The surface we followed lies on a bacterial protein tyrosine phosphatase, where helices and loops place isoleucines and prolines next to charged and polar side chains. To cover it, we had a helical minibinder of 79 residues.

Here is the target: MKNLSFLVICTGNSCRSQMAEAYLRHFAKIHNLKASIFSAGIEAHGVNPKVIDTLSDDNIDISKHTSNTIDEYIKHDISHIITVCDHANENCPIFPKKTIKTHQNFYDPTKATGSEHEINEAFKKTRIQIKKFCENYINQFI

And here is the starting binder: NEQEELEERLADLLALLYRMMMKAKRRGFPRYYRKFSSLYDEAKAMIDDLDKEKLEELEKEAEKLKKEFEKEIKKKAKQ

Predicted complex (target, then binder):
Amino acid sequence: MKNLSFLVICTGNSCRSQMAEAYLRHFAKIHNLKASIFSAGIEAHGVNPKVIDTLSDDNIDISKHTSNTIDEYIKHDISHIITVCDHANENCPIFPKKTIKTHQNFYDPTKATGSEHEINEAFKKTRIQIKKFCENYINQFI
Amino acid sequence: NEQEELEERLADLLALLYRMMMKAKRRGFPRYYRKFSSLYDEAKAMIDDLDKEKLEELEKEAEKLKKEFEKEIKKKAKQ
């Protein structure tokens, strides 16, 4: 039987895919779901410090997360792919082994402008939306 | 065994071509994007119909195109 392995993809693997990886891992652990969970981007831009702070507000520690490119995972045995921005959905490579793909676009809070408070609120809003998506997504496998 | 080795080589080729396509798109080289995309499509077709000789030919074409592309990137960087 094929093991569950999830790859979350966005453009830079700096924000939205990092949040989703963290919450997928969080909910998988809560439900004792055996799964490997990764994230990657079309490019690797490093983890955004505001994402680290924003997840810390929900007691999620991603201080050891890295930013990686999708091509590193093409040879992996990935069972499920999740694209979290439209650019990633349009540019996702084919994987040699069969995969199940899901797409859900989320706003890019790194494009937010305004006061520091307004920017922080944009990150929080995206985090909350991604958290709800990841909870619902993991529940499909329980 | 030989089948598993060919499948691994095909996966390596797919990864290389995808990386080159994305690089060409990012760097503003649409002709190279189209050329790498054409090779990528041929490699994808082999997922269900793997042929050692076709794979070897495509690997050679990809490497040649990669070398040409890398020279063009260097020329543009010096301008």
């Amino acid at each position: 039987m094929k093991n569950l392995s999830f790859l979350v993809i966005c453009t830079g693997n700096s924000c939205r895919s990092q949040m989703a990886e963290a919450y997928l891992r969080h909910f998988a652990k809560i439900h004792n779901l055996k799964a490997s969970i990764f994230s990657a981007g079309i490019e690797a831009h490093g983890v955004n410090p505001k994402v680290i702070d924003t997840l810390s507000d929900d007691n999620i520690d991603i201080s050891k997360h890295t930013s990686n490119t999708i091509d590193e995972y093409i040879k992996h045995d990935i069972s499920h792919i999740i694209t979290v921005c439209d650019h990633a959905n349009e540019n996702c490579p084919i994987f040699p082994k069969k995969t199940i793909k899901t797409h859900q676009n989320f706003y890019d809070p790194t494009k937010a402008t305004g006061s520091e408070h307004e920017i922080n609120e944009a990150f929080k809003k995206t985090r909350i939306q991604i958290k709800k998506f990841c909870e619902n997504y993991i529940n499909q496998f329980i | 065994n030989e089948q598993e080795e060919l499948e691994e080589r095909l996966a390596d080729l797919l990864a290389l071509l995808y990386r080159m396509m994305m690089k060409a798109k990012r760097r503003g080289f649409p002709r190279y994007y189209r050329k790498f995309s054409s090779l990528y499509d041929e490699a994808k077709a082999m997922i269900d119909d793997l042929d050692k000789e076709k794979l070897e030919e495509l690997e050679k074409e990809a490497e040649k195109l990669k070398k040409e592309f890398e020279k063009e990137i260097k020329k543009k960087a010096k301008q």

Nobody measured binding here; every structure and every outcome came from a prediction. In each trial, a script made swaps in the best binder so far, which I'll call the template.

## Trial 1: K25H

We began with K25H in the binder's first helix. The starting design had no reliable placement on the target, so the lysine had no partners I could name. The prediction for K25H came in: binding was down. The variant could not be placed either, leaving no contacts to explain the loss.

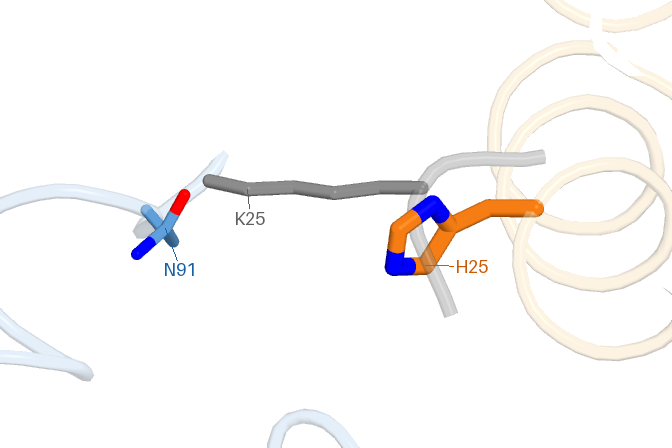
K25H beside target N91, with the old side chain in gray, the new one in orange and the target in blue. Each close-up shows one of several predicted models, with close polar atoms joined by dashes; the text goes by what most predictions agree on, which may be fewer bonds.

## Trial 2: Y18N

Y18N traded a first-helix tyrosine, its partners also unknown, for a small amide. It left the binder's predicted hold looser than the template's. Again no dependable pose emerged. Losing aromatic surface may have hurt, and we kept the starting design.

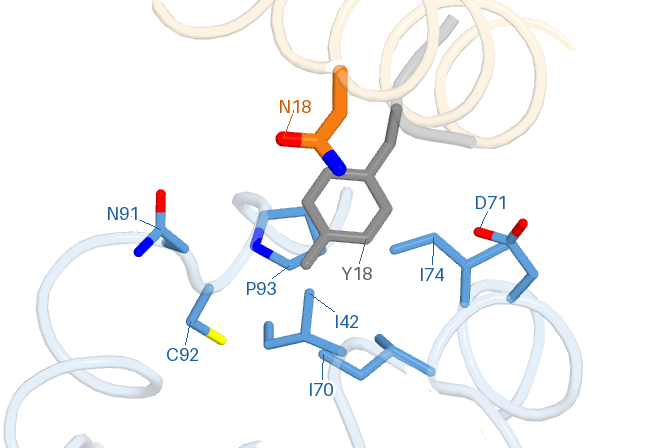
Y18N among target residues including I70, I74, N91 and P93.

## Trial 3: R26M

R26M replaced an arginine on the same helix, still without assignable contacts, with methionine. Introduced into the template, it produced a large gain in predicted binding. The binder now settled into a definite position, with M26 against target E43. A flexible, uncharged chain plausibly fitted along the glutamate's carbons better than arginine had. This became the template.

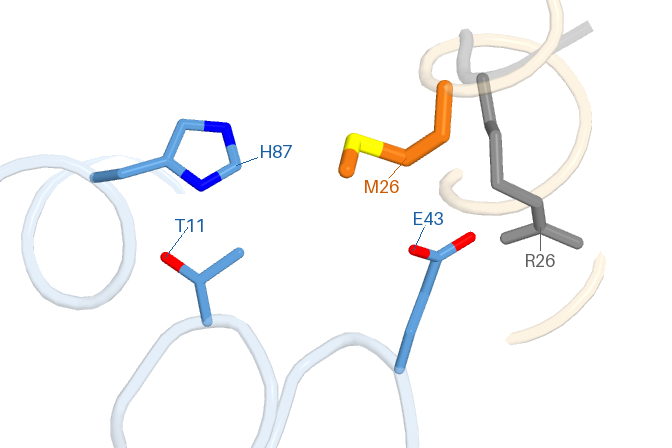
R26M with target T11, E43 and H87.

## Trial 4: K25R/K44A

K25R/K44A changed two binder lysines: K25 had hydrogen-bonded to target N91, and K44, on the second helix, had rested against target I94. The computed verdict was that binding fell. R25 kept the hydrogen bond, while A44 only grazed I94. Binder A11 and Y40 gained contact with target K75 and I94, respectively, without making up the loss. The shortened side chain at 44 was a reasonable suspect, though neither swap was isolated.

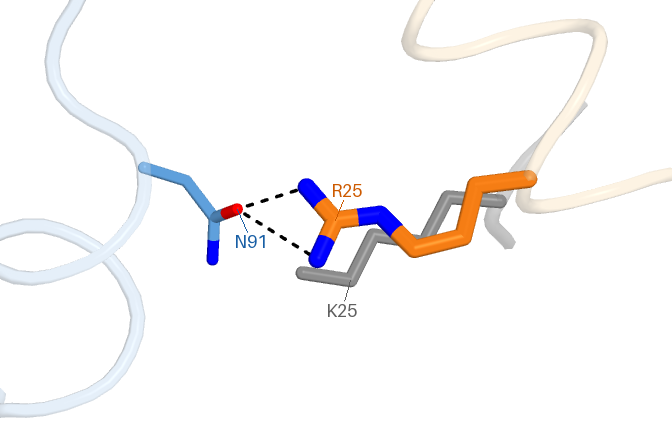
K25R with target N91.

## Trial 5: E8D/Y18H

Next came E8D/Y18H, both in the first helix. E8 had just brushed target K75, whereas Y18 had nestled against target I70, I74 and P93 and hydrogen-bonded to the backbone of N91. The pair left the modelled grip far looser, and the binder lost its defined position. I suspected the tyrosine swap, since a smaller, more polar ring would cover that hydrophobic patch poorly, but E8D may have contributed.

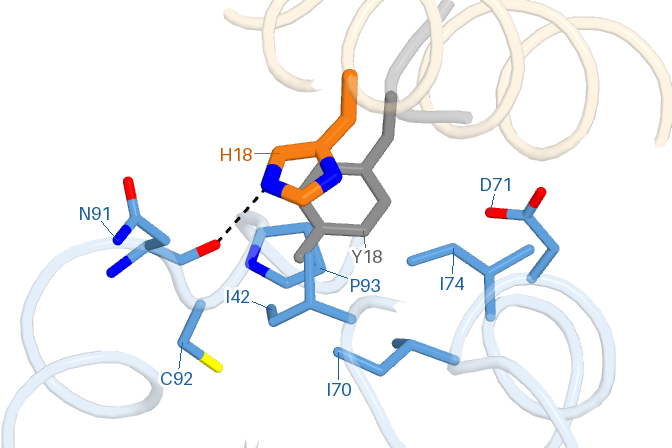
Y18H with target residues including I70, I74, N91 and P93.

## Trial 6: D48N/E63K

D48N/E63K altered a binder loop and the third helix, at positions with no lasting contact with the target. Put into the template, it produced essentially no net change in predicted binding. The new residues also stayed clear, although binder A11 gained contact with target K75. Charge at these outlying sites seemed to matter little, and the template stood.

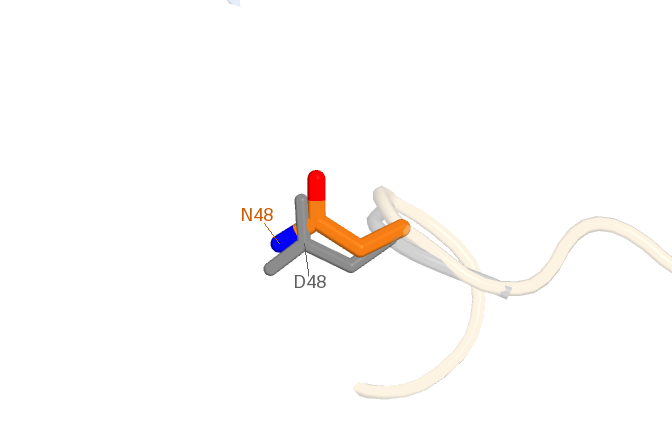
D48N, with no target residue near enough to be drawn.

## Trial 7: K25A

K25A cut the lysine that hydrogen-bonded to target N91 back to a methyl group. The call this time: predicted binding was sharply down. No trustworthy pose remained. Alanine has neither reach nor a polar tip, which suggested that this position needed a side chain able to meet a partner across the interface.

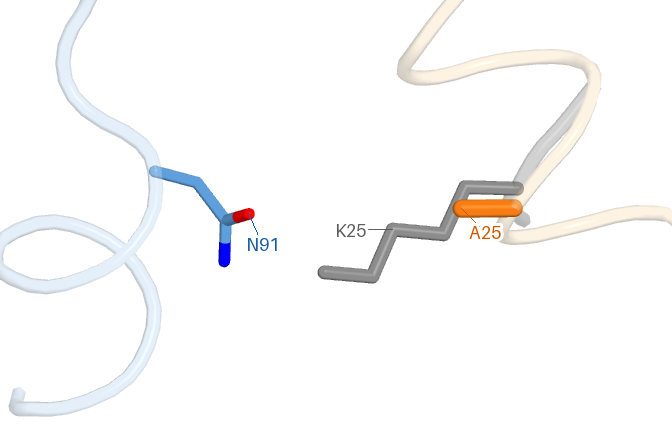
K25A with target N91.

## Trial 8: R19K/A43L

In R19K/A43L, the first-helix arginine had lain against target D71 and formed a salt bridge with it, while the second-helix alanine had made no consistent contact. The swaps left the predicted hold tighter, and both were carried forward. K19 still touched D71, without the salt bridge, and L43 stayed off the target. Binder L14 now reached target P96, and binder Y18 added D71. The helix may have seated itself better, though I could not credit either swap alone.

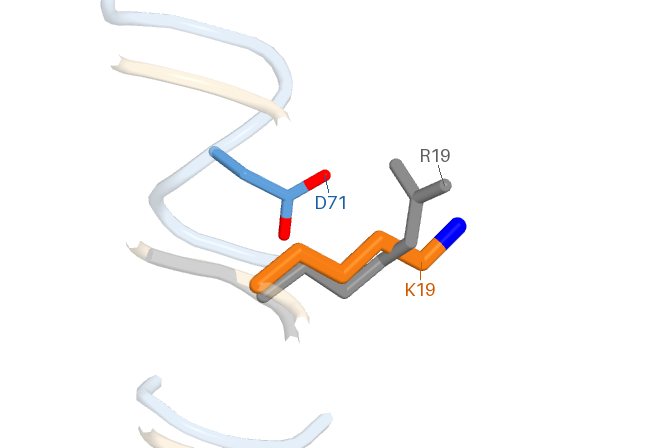
R19K with target D71.

## Trial 9: Y18F/K44R

Y18F/K44R involved the tyrosine that touched target I70, D71, I74 and P93 and bonded to the N91 backbone, along with the lysine on target I94. In the template, the pair produced a large loss in computed binding. F18 kept the hydrophobic contacts but lost D71 and the hydrogen bond; R44 still lay on I94. That pointed toward the missing hydroxyl, without clearing the arginine.

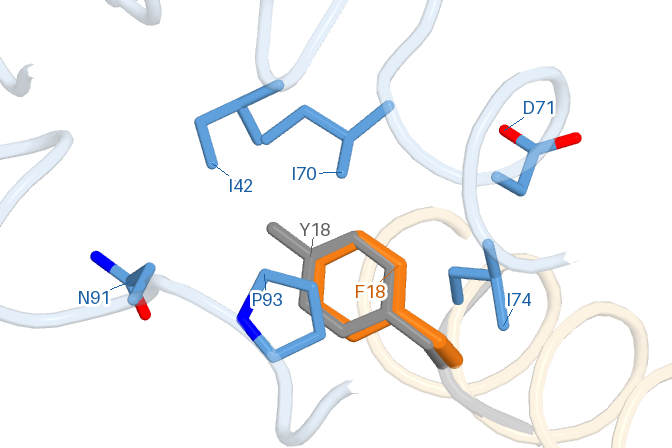
Y18F with target residues including I70, D71, I74, N91 and P93.

## Trial 10: L14P/K44G

L14P/K44G replaced the first-helix leucine on target P96 and the second-helix lysine on target I94. The prediction put binding far down, and the binder could no longer be placed with confidence. Proline interrupts a helix's backbone hydrogen bonds and glycine makes it floppier, so these swaps may have damaged the scaffold as well as removing contacts.

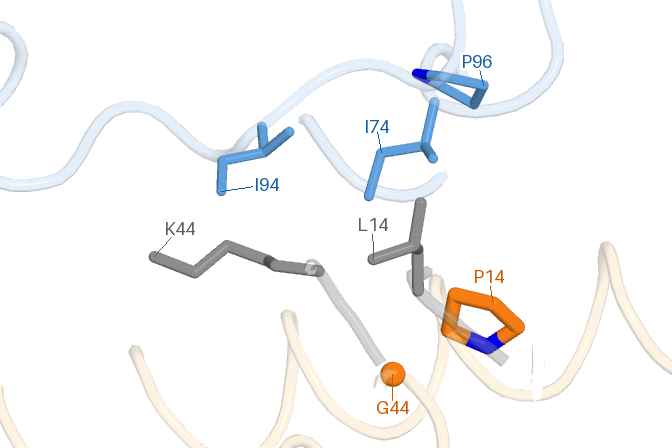
L14P/K44G with target I74, I94 and P96.

## Trial 11: M20H/K25H

M20H/K25H put two histidines into the first helix. M20 had no regular partner on the target, and K25 had bonded to target N91. Together they left the modelled hold tighter, giving us a new template. H20 stayed out of the interface, while H25 hydrogen-bonded to target H87 instead of N91. That switch was a plausible cause, though M20H could have helped indirectly. Remember that K25H alone had hurt the starting design, so its effect probably depended on the surrounding sequence.

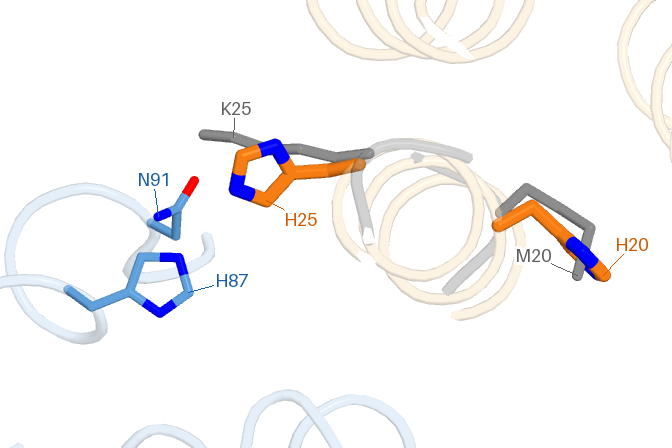
M20H/K25H with target H87 and N91.

## Trial 12: L14W/Y18S

L14W/Y18S enlarged the residue on target P96 and shrank the one spanning target I70, D71, I74, N91 and P93. Introduced together, they produced a steep loss in predicted binding, and no convincing pose survived. Serine probably could not fill the tyrosine's place, and tryptophan may have been too bulky for the leucine's.

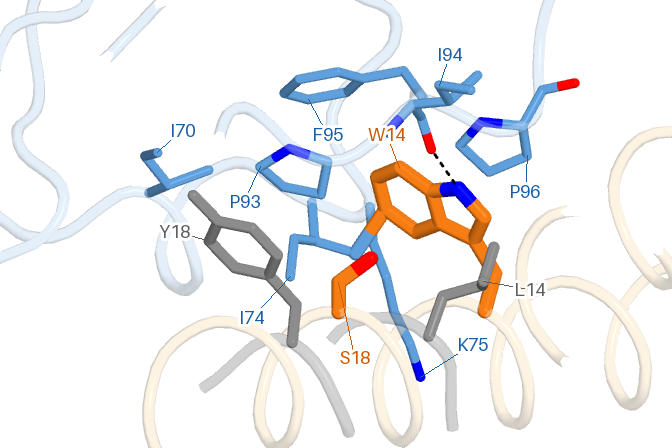
L14W/Y18S with target residues including I70, I74, P93 and P96.

## Trial 13: M26I

M26I exchanged one hydrophobic side chain for another, where methionine had by now come to touch target I42, E43 and H87. The computed call: binding was down by a wide margin. Of those partners, I26 kept only E43. Binder Y18 also lost target D71, although binder I47 picked up target I94. Isoleucine is shorter and branches near the backbone, so it likely lacked methionine's reach and flexibility.

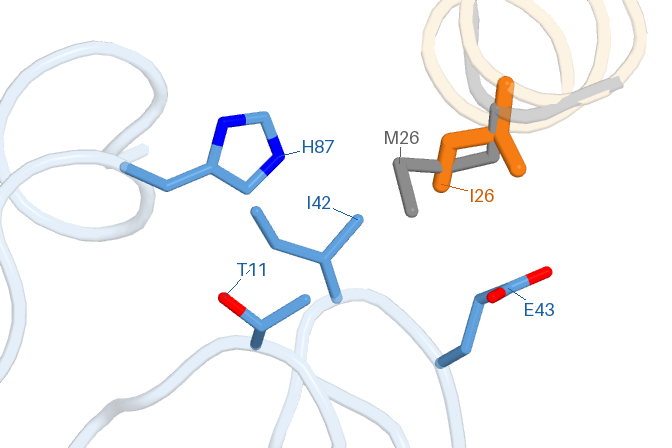
M26I with target T11, I42, E43 and H87.

## Trial 14: K19Q

K19Q put a neutral amide in place of the lysine lying against target D71. It left the expected hold much looser than the template's. Q19 still touched D71, and binder I47 gained target I94, so the contacts alone did not explain the drop. Since arginine and lysine had both served here, attraction between a positive charge and the aspartate may have mattered even without a salt bridge.

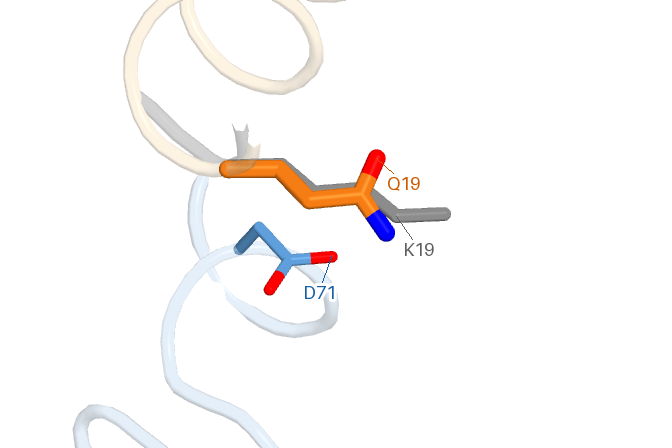
K19Q with target D71.

## Trial 15: L14E/Y18D

L14E/Y18D placed acids where leucine had met target P96 and tyrosine had covered the patch around target I70, I74 and P93. In the template, this produced a large loss in modelled binding, with no reliable pose. Burying charges against hydrophobic surface is costly, and nearby target D71 may have added repulsion.

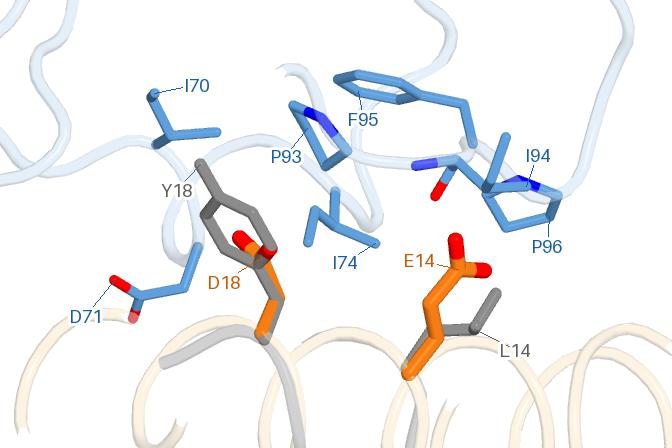
L14E/Y18D laid onto the earlier design's pose, with target residues including I70, D71, I74, P93 and P96.

## Trial 16: K44L

K44L changed only the lysine resting on target I94. The verdict from the prediction: binding was far lower. L44 still met I94, and binder I47 gained target P96, but binder Y18 lost target I74. A branched leucine may have shifted the binder at the tyrosine's expense. Pairing one hydrophobic residue with another was apparently not enough.

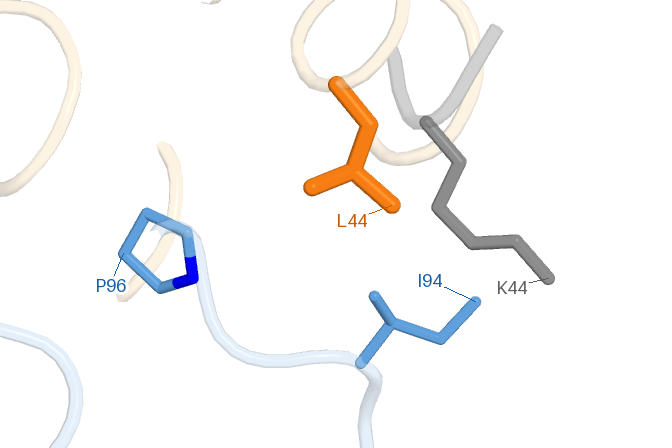
K44L with target I94 and P96.

## Trial 17: E8K/L14Y

E8K/L14Y reversed the charge of the glutamate that skimmed target K75 and put a ring where leucine had touched target P96. It left the predicted grip far weaker, and the binder's position became uncertain. Repulsion from K75 or crowding near P96 could have been responsible; this pair could not separate them.

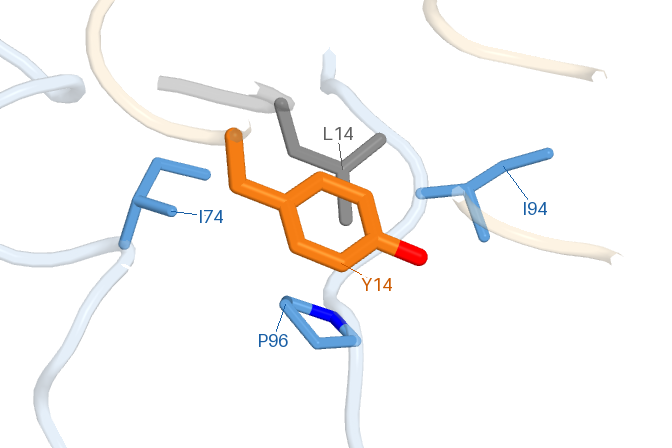
L14Y with target I74, I94 and P96.

## What the predictions favored

The best design overall was the template from trial 11, carrying R19K/M20H/K25H/R26M/A43L. Its predicted binding was far better than the start's, and its interface was modelled with confidence.

Here is its sequence: NEQEELEERLADLLALLYKHMMKAHMRGFPRYYRKFSSLYDELKAMIDDLDKEKLEELEKEAEKLKKEFEKEIKKKAKQ

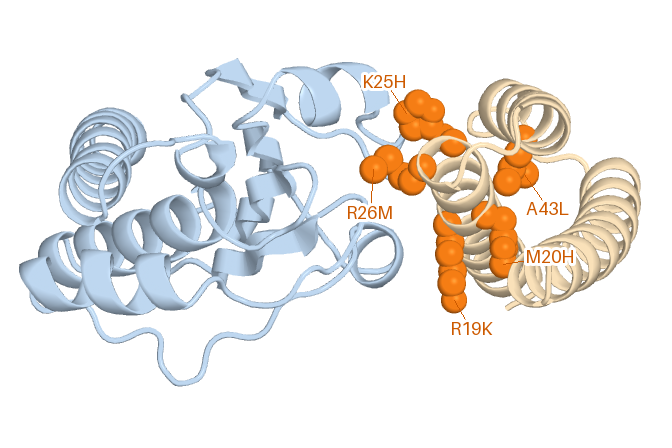
The whole final complex, with the target pale blue, the binder pale orange and side chains that differ from the start as orange spheres.

So what did this target want? The predictions favored an interface carried mostly by the binder's first helix. At its center was a tyrosine at 18, which covered target I70, D71, I74 and P93 and hydrogen-bonded to the N91 backbone. Beside it, modest hydrophobic residues, binder L14 and A15, met target P96 and I74. Charges were complementary, with binder K19 against target D71 and binder D12 in a salt bridge with target K75.

Farther along, flexible methionines suited the surface: binder M22 lay on target I42 and N91, and M26 on I42, E43 and H87. Position 25 favored a hydrogen-bonding side chain, finally a histidine paired with target H87. From the second helix, binder K44 rested on target I94 while Y40 bonded to its backbone. Binder positions 12, 15, 22 and 40 were never swapped, so their roles rested on modelled contacts alone.

The predictions argued against alanine at 25, isoleucine or arginine at 26, glutamine at 19 and leucine at 44. Every variant that replaced binder L14, Y18 or K44 fared worse, although most carried two swaps. The computed preference was to keep those residues, and to keep acids and helix breakers away from the target's hydrophobic patch.